Fitting a minibinder to a head-tail adaptor protein

The head-tail adaptor protein from Burkholderiaceae presents a chemically mixed surface. Its strands and loops set arginines and aspartates beside aliphatic and aromatic side chains. Covering the oily groups is generally rewarded, while taking water away from the charged ones has a cost, and a binder here has to deal with both at once.

The target sequence is: MSAAPGKMRSRIVLRIRTDVPAVDMGVSASYSAQIKRWADVKPVGAIAYAASVQSDERVTHRMRMRLFDAVTTQYEIVWNGWVYRVRRAKHEHFKRITTLEVEEQRRDE

The starting binder, 80 residues forming two helices and a tail, is: LEAQIQRLIPQWDRVDDLLFRANQAGDSAAAARHDRRLDQLLRRLSKLLRRLVRRNQRRDRRWRANGGPAAARRRRHHHQ

The two are predicted to dock like this:
């Protein structure tokens, strides 16, 4: 039985970033797979945020979705026009839930 | 590999949306049906995505070992 799927009302995109050569001497991003999911997205509380900054693993949001155990820290998340880095992924197979601790990085372009 | 992933993604997107709608409507029987279908698709898609990540990581390591951006700069310089 999946936990609380009715709370998963945010549409997020998970994508796998690959750096490829750019024509002008740089490196550009390539996204080889983009997977849409419904998730529960919440900002972390002030105390948790402060603790995450002190540990140098800044976490701004927690995202919970139905189990997707392929997602790792190699993924980026797009939500509400922002790109998030996955800092930690917790896969609870018996609860059938994946929880991501993510850091807001930049506007999606 | 990518072709298989691209074929599965639309199937996944449809079933994921149906499950969301069934849960919103409180339709437990429909939600259970879609949940089972989604699990089947998830197992297949997850396997392919793990292979994709491993292959991309190997390409990245190989590309960097062969000079990466510096090698690309030398080739661009040659054409200018």
């Amino acid at each position: 039985m999946s936990a609380a799927p009715g709370k998963m009302r945010s549409r997020i995109v998970l994508r796998i970033r690959t750096d490829v050569p750019a024509v002008d001497m740089g490196v550009s991003a390539s996204y080889s797979a983009q997977i849409k999911r419904w998730a529960d997205v919440k900002p972390v509380g002030a105390i948790a945020y402060a603790a995450s900054v002190q540990s140098d693993e800044r976490v701004t949001h927690r995202m919970r979705m139905r189990l997707f155990d392929a997602v790792t820290t190699q993924y980026e998340i797009v939500w509400n026009g922002w790109v998030y880095r996955v800092r930690r992924a917790k896969h609870e197979h018996f609860k059938r839930i994946t929880t991501l601790e993510v850091e807001e990085q930049r506007r999606d372009e | 590999l990518e072709a298989q992933i691209q074929r599965l993604i639309p199937q996944w997107d449809r079933v994921d949306d149906l499950l969301f709608r069934a849960n919103q409507a409180g339709d437990s029987a429909a939600a259970a049906r879609h949940d089972r279908r989604l699990d089947q698709l998830l197992r297949r898609l997850s396997k392919l995505l793990r292979r994709l990540v491993r292959r991309n990581q190997r390409r990245d390591r190989r590309w960097r070992a062969n000079g990466g951006p510096a090698a690309a700069r030398r080739r661009r310089h040659h054409h200018q």

Every structure and binding change described here is computed rather than measured. Each mutant is built on the best binder so far, called the template, and compared with it.

Is Arg50→Thr predicted to strengthen or weaken binding? Neither, as predicted binding stays about the same. Arg50, on the binder's second helix, forms a salt bridge with target Asp69, whereas the short, neutral threonine finds no lasting partner. That ion pair seems to add little on balance, and the template stays as it is.

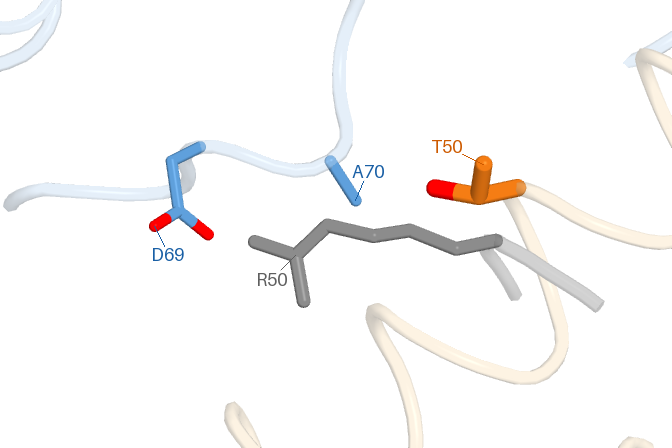
Arg50→Thr near target Asp69 and Ala70, with the old side chain gray, the new one orange and target residues blue. Only one of the repeated predictions is pictured each time, with dashes for its possible hydrogen bonds; the text follows the consensus of the predictions, so the two can differ.

Would Pro69→Ser hurt the binder's grip? No, binding is expected to hold steady. Pro69 lies in the binder's tail and rests against target Val27. Serine gives up this small nonpolar contact at no evident cost, but with no gain either, so it is not kept.

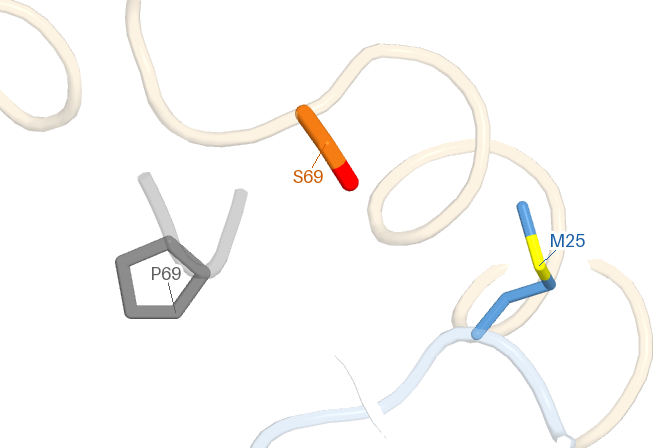
Pro69→Ser near target Met25, with the old binder laid onto the new pose.

How does Arg76→Tyr affect the thermodynamic favourability of binding? In the prediction, it is essentially unaffected. Further along the tail, the arginine lies against target Met25, and the tyrosine makes no stable contact in its place. This tail contact also looks dispensable.

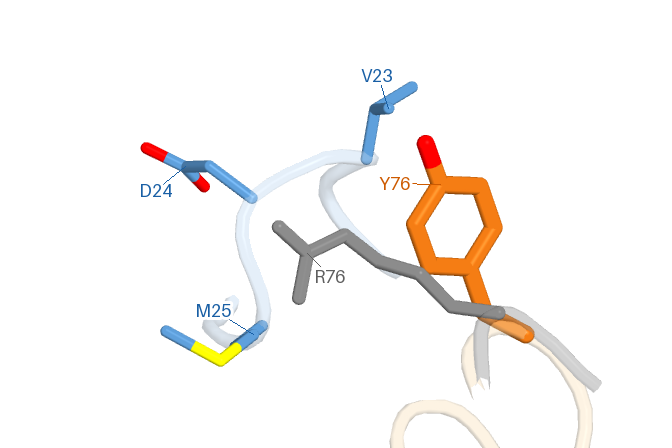
Arg76→Tyr beside target Val23, Asp24 and Met25.

Does Asp60→Tyr favour binding or disfavour it? Neither, it seems from the model. Asp60, on the second helix, only grazes target Asp19, while the larger tyrosine settles against it. Removing a negative charge near another and adding contact sounds attractive, but it is not enough to replace the template.

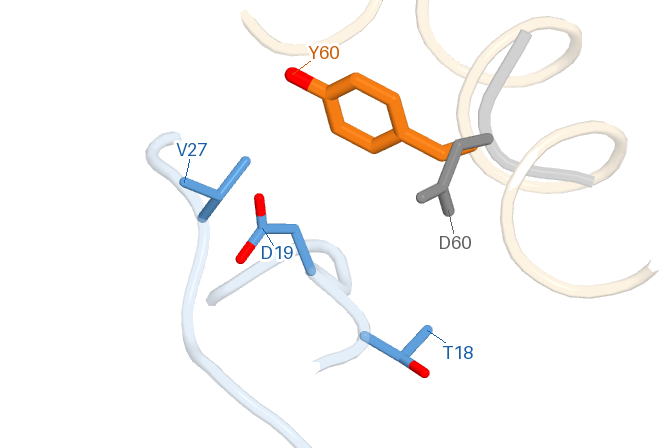
Asp60→Tyr with target Thr18, Asp19 and Val27.

Does Gln24→Asn + Trp63→Leu retain, exceed or fall short of the template's binding? It is predicted to retain it. Position 24, on the first helix, has no regular partner with either amide. On the second helix, Trp63 covers target Pro21 and Val27, and leucine loses both. The contacts do not explain why so large a ring is so little missed.

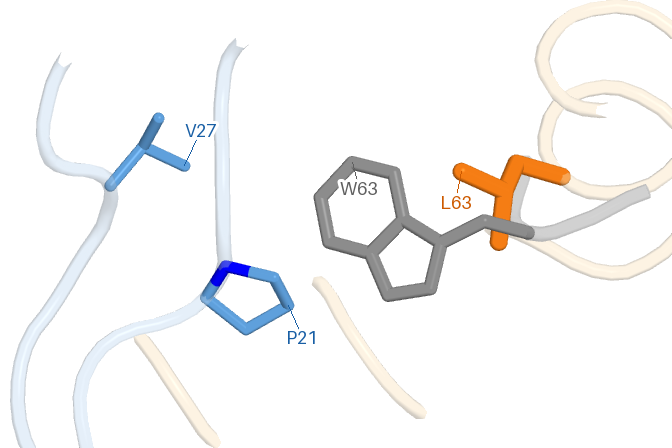
Trp63→Leu next to target Pro21 and Val27.

Is Trp63→Tyr + Arg73→Val predicted to strengthen or weaken binding? Predicted binding again stays about level. Tyrosine only brushes target Pro21 and Val27, and the valine in the tail drops the arginine's contact with target Met25. This end of the binder appears tolerant of change, and the starting design remains the template.

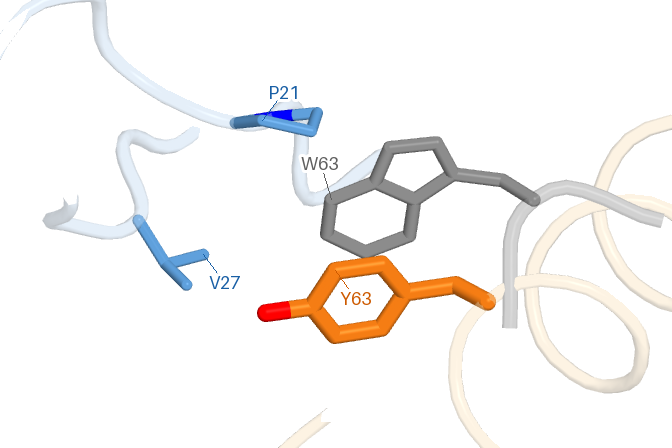
Trp63→Tyr next to target Pro21 and Val27.

Would Asn56→Leu loosen the binder's hold? No, it is predicted to improve it, and this mutant becomes the template. Asn56, on the second helix, hydrogen-bonds to target Thr18, and leucine packs against that same strand residue instead. Threonine has a methyl group as well as a hydroxyl, so it can suit a nonpolar neighbour, which is probably cheaper to remove from water than an amide. Elsewhere, binder Trp12 gains contact with target Phe68 and binder Leu52 eases away from target Ser32, so the benefit may not be wholly local.

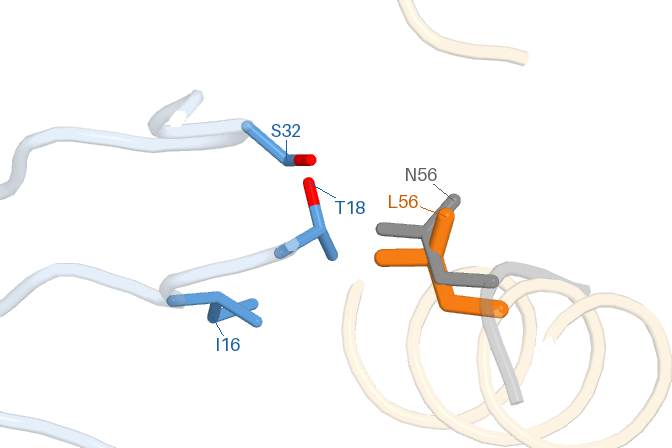
Asn56→Leu among target Ile16, Thr18 and Ser32.

What does Glu2→Tyr + Asp16→Val do to the favourability of binding? It goes down sharply in the prediction, and the binder can no longer be placed with confidence. Glu2 has no steady partner in the template, but Asp16, also on the first helix, forms salt bridges with target Arg11 and Arg37. Valine cannot balance either charge, making it the likelier culprit, although this pair does not isolate it.

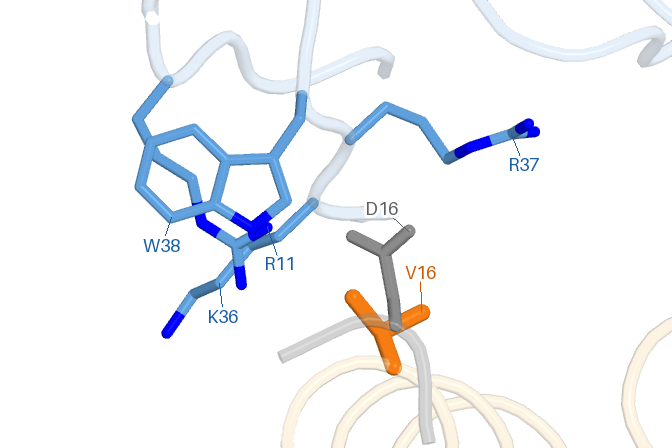
Asp16→Val with target Arg11, Lys36, Arg37 and Trp38.

Does Phe20→Trp + Leu52→Gly favour binding or disfavour it? The model disfavours it. On the first helix, either ring at position 20 leans on target Trp38. On the second, glycine loses the leucine's faint contacts with target Ile16 and Ser32. Glycine may destabilise the helix, or the bigger ring may fit less well, and the two effects cannot be separated here.

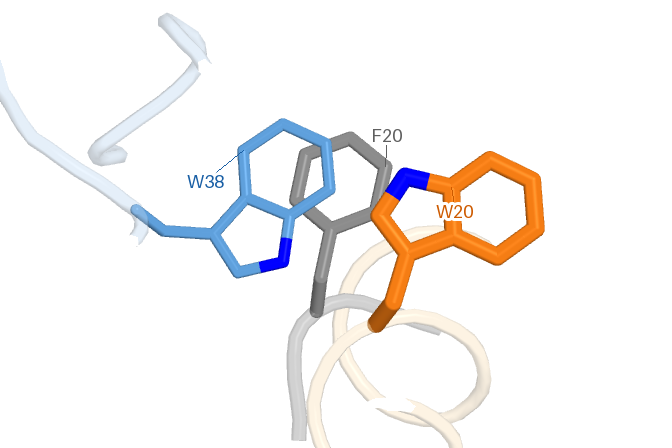
Phe20→Trp against target Trp38, with the old binder laid onto the new pose.

Does Asp13→Gln + Leu49→Glu match, exceed or fall short of the template? Its predicted binding falls far short, with no reliable bound arrangement. In the template, Asp13 on the first helix touches target Lys36, while Leu49 on the second nestles against target Ile35, Phe68 and Ala70. Burying a carboxylate in that oily patch is a plausible cause, though the change at position 13 may contribute.

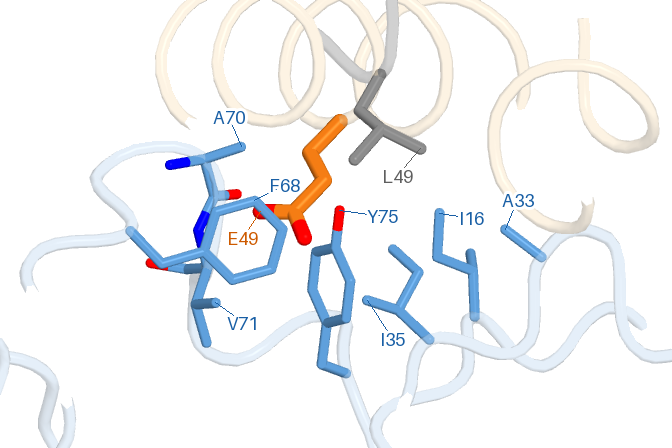
Leu49→Glu laid onto the earlier design's pose, near target residues including Ile35, Phe68 and Ala70.

Is Asp13→Ile predicted to strengthen or weaken binding? It is predicted to weaken it, so the template keeps its aspartate. Isoleucine still lies against target Lys36, but offers no negative charge to that basic neighbourhood. Across the interface, binder Asp39 also loses its salt bridge with target Arg96. Either could account for the decline.

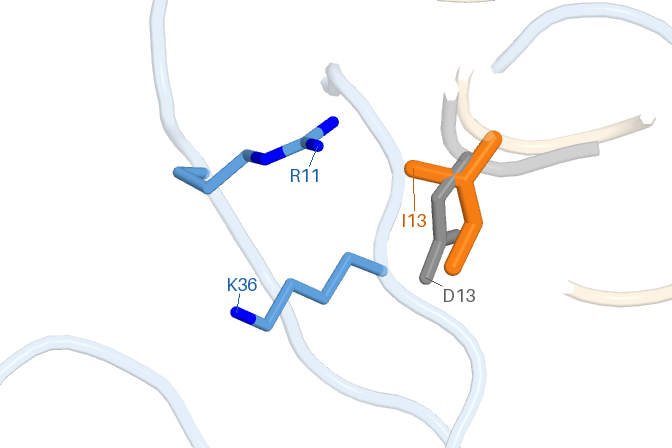
Asp13→Ile beside target Arg11 and Lys36.

Would Trp12→Phe + Asp16→Leu hurt the binder's grip? Yes, modelled binding is much weaker, and no trustworthy placement emerges. The template's Trp12, on the first helix, contacts target Ile35, Arg37 and Phe68, while Asp16 pairs with the two target arginines. Phenylalanine preserves an aromatic ring but leucine erases a charge, so suspicion again falls mainly on position 16.

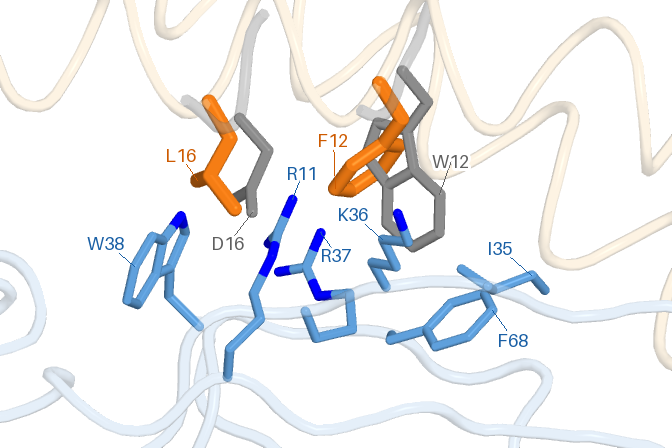
Trp12→Phe + Asp16→Leu laid onto the earlier design's pose, near target residues including Arg11, Ile35, Arg37 and Phe68.

How is the favourability of binding affected by Trp12→Tyr? The computed result is about the same, and the template is unchanged. Tyrosine keeps the contact with target Ile35 and hydrogen-bonds to the backbone of target Lys36, while letting go of target Arg37 and Phe68. Tryptophan itself is evidently not required here.

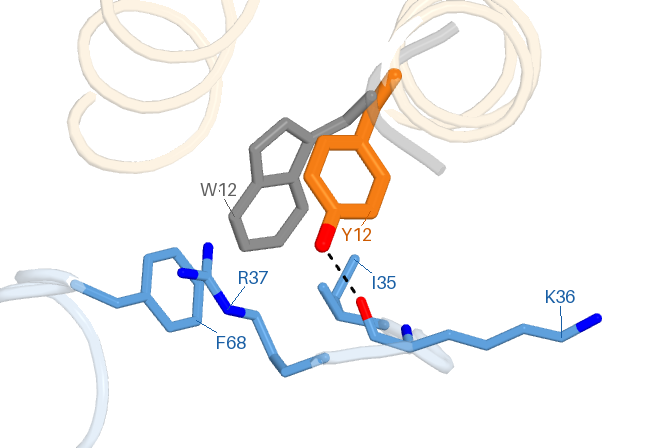
Trp12→Tyr with target Ile35, Lys36, Arg37 and Phe68.

Does Asp16→Ser + Leu38→Lys favour binding or disfavour it? It strongly disfavours predicted binding, leaving the binder's position uncertain. Serine is polar but cannot replace the aspartate's salt bridges. Meanwhile Leu38, on the second helix, lies along target Arg66, where lysine would bring two positive charges together. Both changes could do harm.

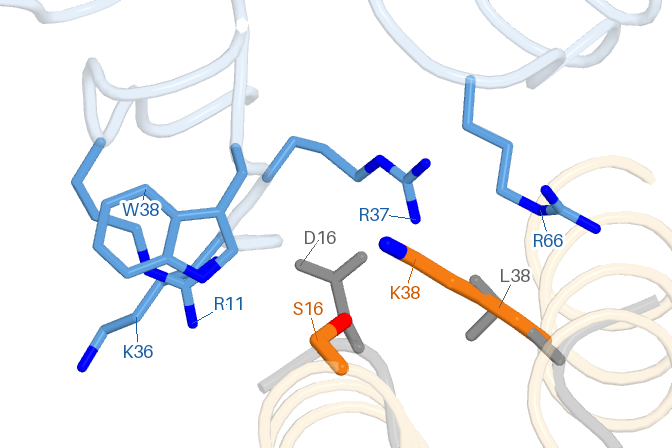
Asp16→Ser + Leu38→Lys laid onto the earlier design's pose, near target residues including Arg11, Arg37 and Arg66.

Does Asn23→Gly retain, exceed or fall short of the template's binding? It retains it in the model and is not carried forward. Asn23, on the first helix, rests on target Pro5, whereas glycine only skims target Pro5 and Gly6. New contacts may compensate, as binder Leu19 reaches that proline and binder Phe20 and Gln24 meet target Gly6.

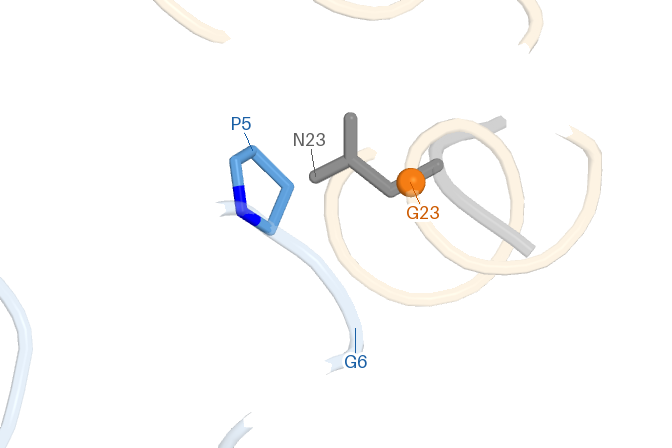
Asn23→Gly beside target Pro5 and Gly6.

Is Asp16→Ala predicted to strengthen or weaken binding? It is predicted to weaken it greatly, with no dependable bound structure. This time position 16 is tested alone. Alanine is small and sits well in helices, so crowding or a broken helix is unlikely. The missing carboxylate beside target Arg11 and Arg37 is the natural explanation, and it also fits the mutants carrying valine, leucine or serine here.

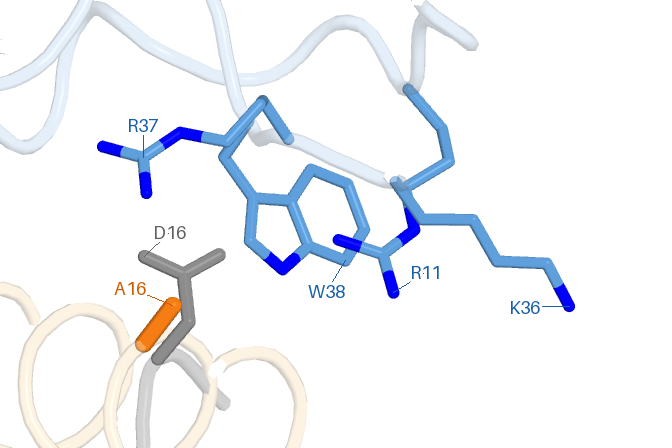
Asp16→Ala with target Arg11, Lys36, Arg37 and Trp38.

Would Asp13→Ile + Asp60→Glu hurt the binder's grip? No, predicted binding improves greatly, and both changes enter the template. Ile13 now touches target Ile35 as well as Lys36. Glu60 reaches target Asp19, where the shorter aspartate made no steady contact, although this brings like charges close. Binder Trp63 gains target Asp19 and Val20, and binder Arg50 hydrogen-bonds to the backbone of target Asp69. In exchange, binder Asp16 loses its bridge to target Arg11, binder Asp35 its bridge to target Arg96, and binder Leu49 its contact with target Ile35.

Since Asp13→Ile alone weakens predicted binding, adding Glu60 makes the difference in this background, but Glu60 is untested by itself. The pair may seat the binder a little differently. The contacts do not readily explain a gain this large.

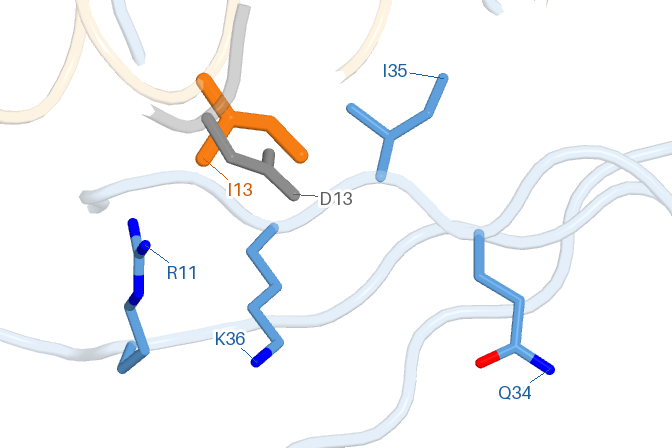
Asp13→Ile with target Arg11, Gln34, Ile35 and Lys36.

What does Trp12→Val do to the favourability of binding? It goes up in the prediction, and the change is kept. Valine only grazes target Ile35 and Arg37, where tryptophan pressed on both and on target Phe68. However, binder Asp16 regains its salt bridge with target Arg11, and both it and binder Leu42 now pack against target Arg37. Binder Ile13 loses target Ile35, and binder Leu42 loses target Leu67. A smaller side chain may let its neighbours close around the arginine, which would fit the lack of gain from bulky tyrosine on the earlier template.

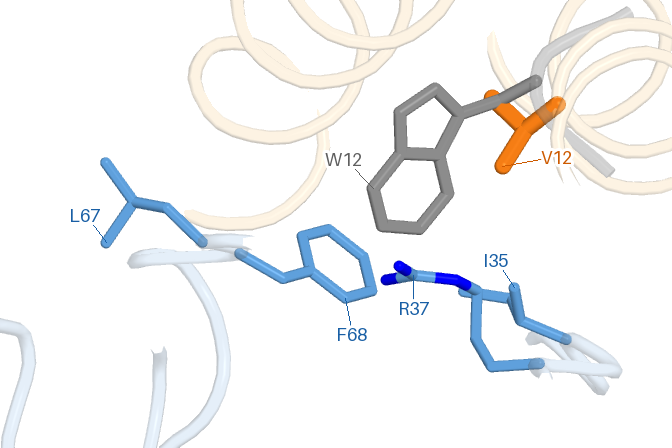
Trp12→Val with target Ile35, Arg37, Leu67 and Phe68.

The best design overall therefore carries Trp12→Val + Asp13→Ile + Asn56→Leu + Asp60→Glu. It is predicted to bind far better than the start, with a confidently modelled interface.

Its sequence is: LEAQIQRLIPQVIRVDDLLFRANQAGDSAAAARHDRRLDQLLRRLSKLLRRLVRRLQRRERRWRANGGPAAARRRRHHHQ

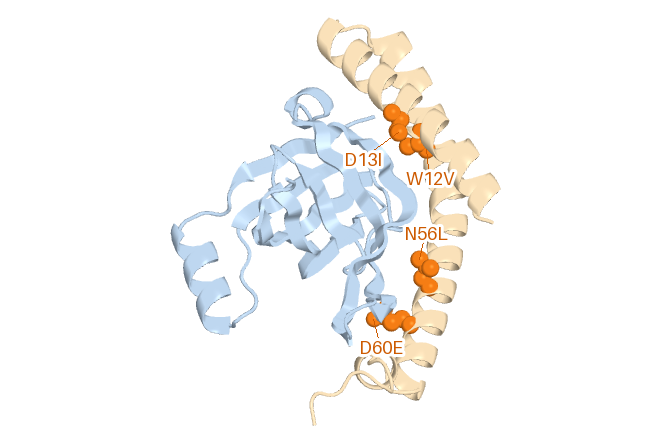
The whole final complex, with the target pale blue, the binder pale orange and the side chains that differ from the start as orange spheres.

What the predictions favour most clearly is aspartate at binder position 16, facing target Arg11 and Arg37. Binder Asp35 and Asp39 meet a second basic patch, target Arg66 and Arg96, though neither is tested directly. Nonpolar side chains fill out the interface, with binder Phe20 on target Trp38, Leu38 along target Arg66, and Leu42, Leu45 and Leu49 around target Phe68. The models also prefer leucine at binder position 56 against target Thr18, a compact valine at 12, and isoleucine at 13 when glutamate at 60 accompanies it.

The predictions tolerate the substitutions tried at binder positions 23, 24, 50 and 63 and in the tail. They argue against a neutral residue at 16 and against isoleucine at 13 on its own. Less certainly, because the evidence comes from paired changes, they also discourage a negative charge at 49, a positive charge at 38, and a larger ring at 20 combined with glycine at 52.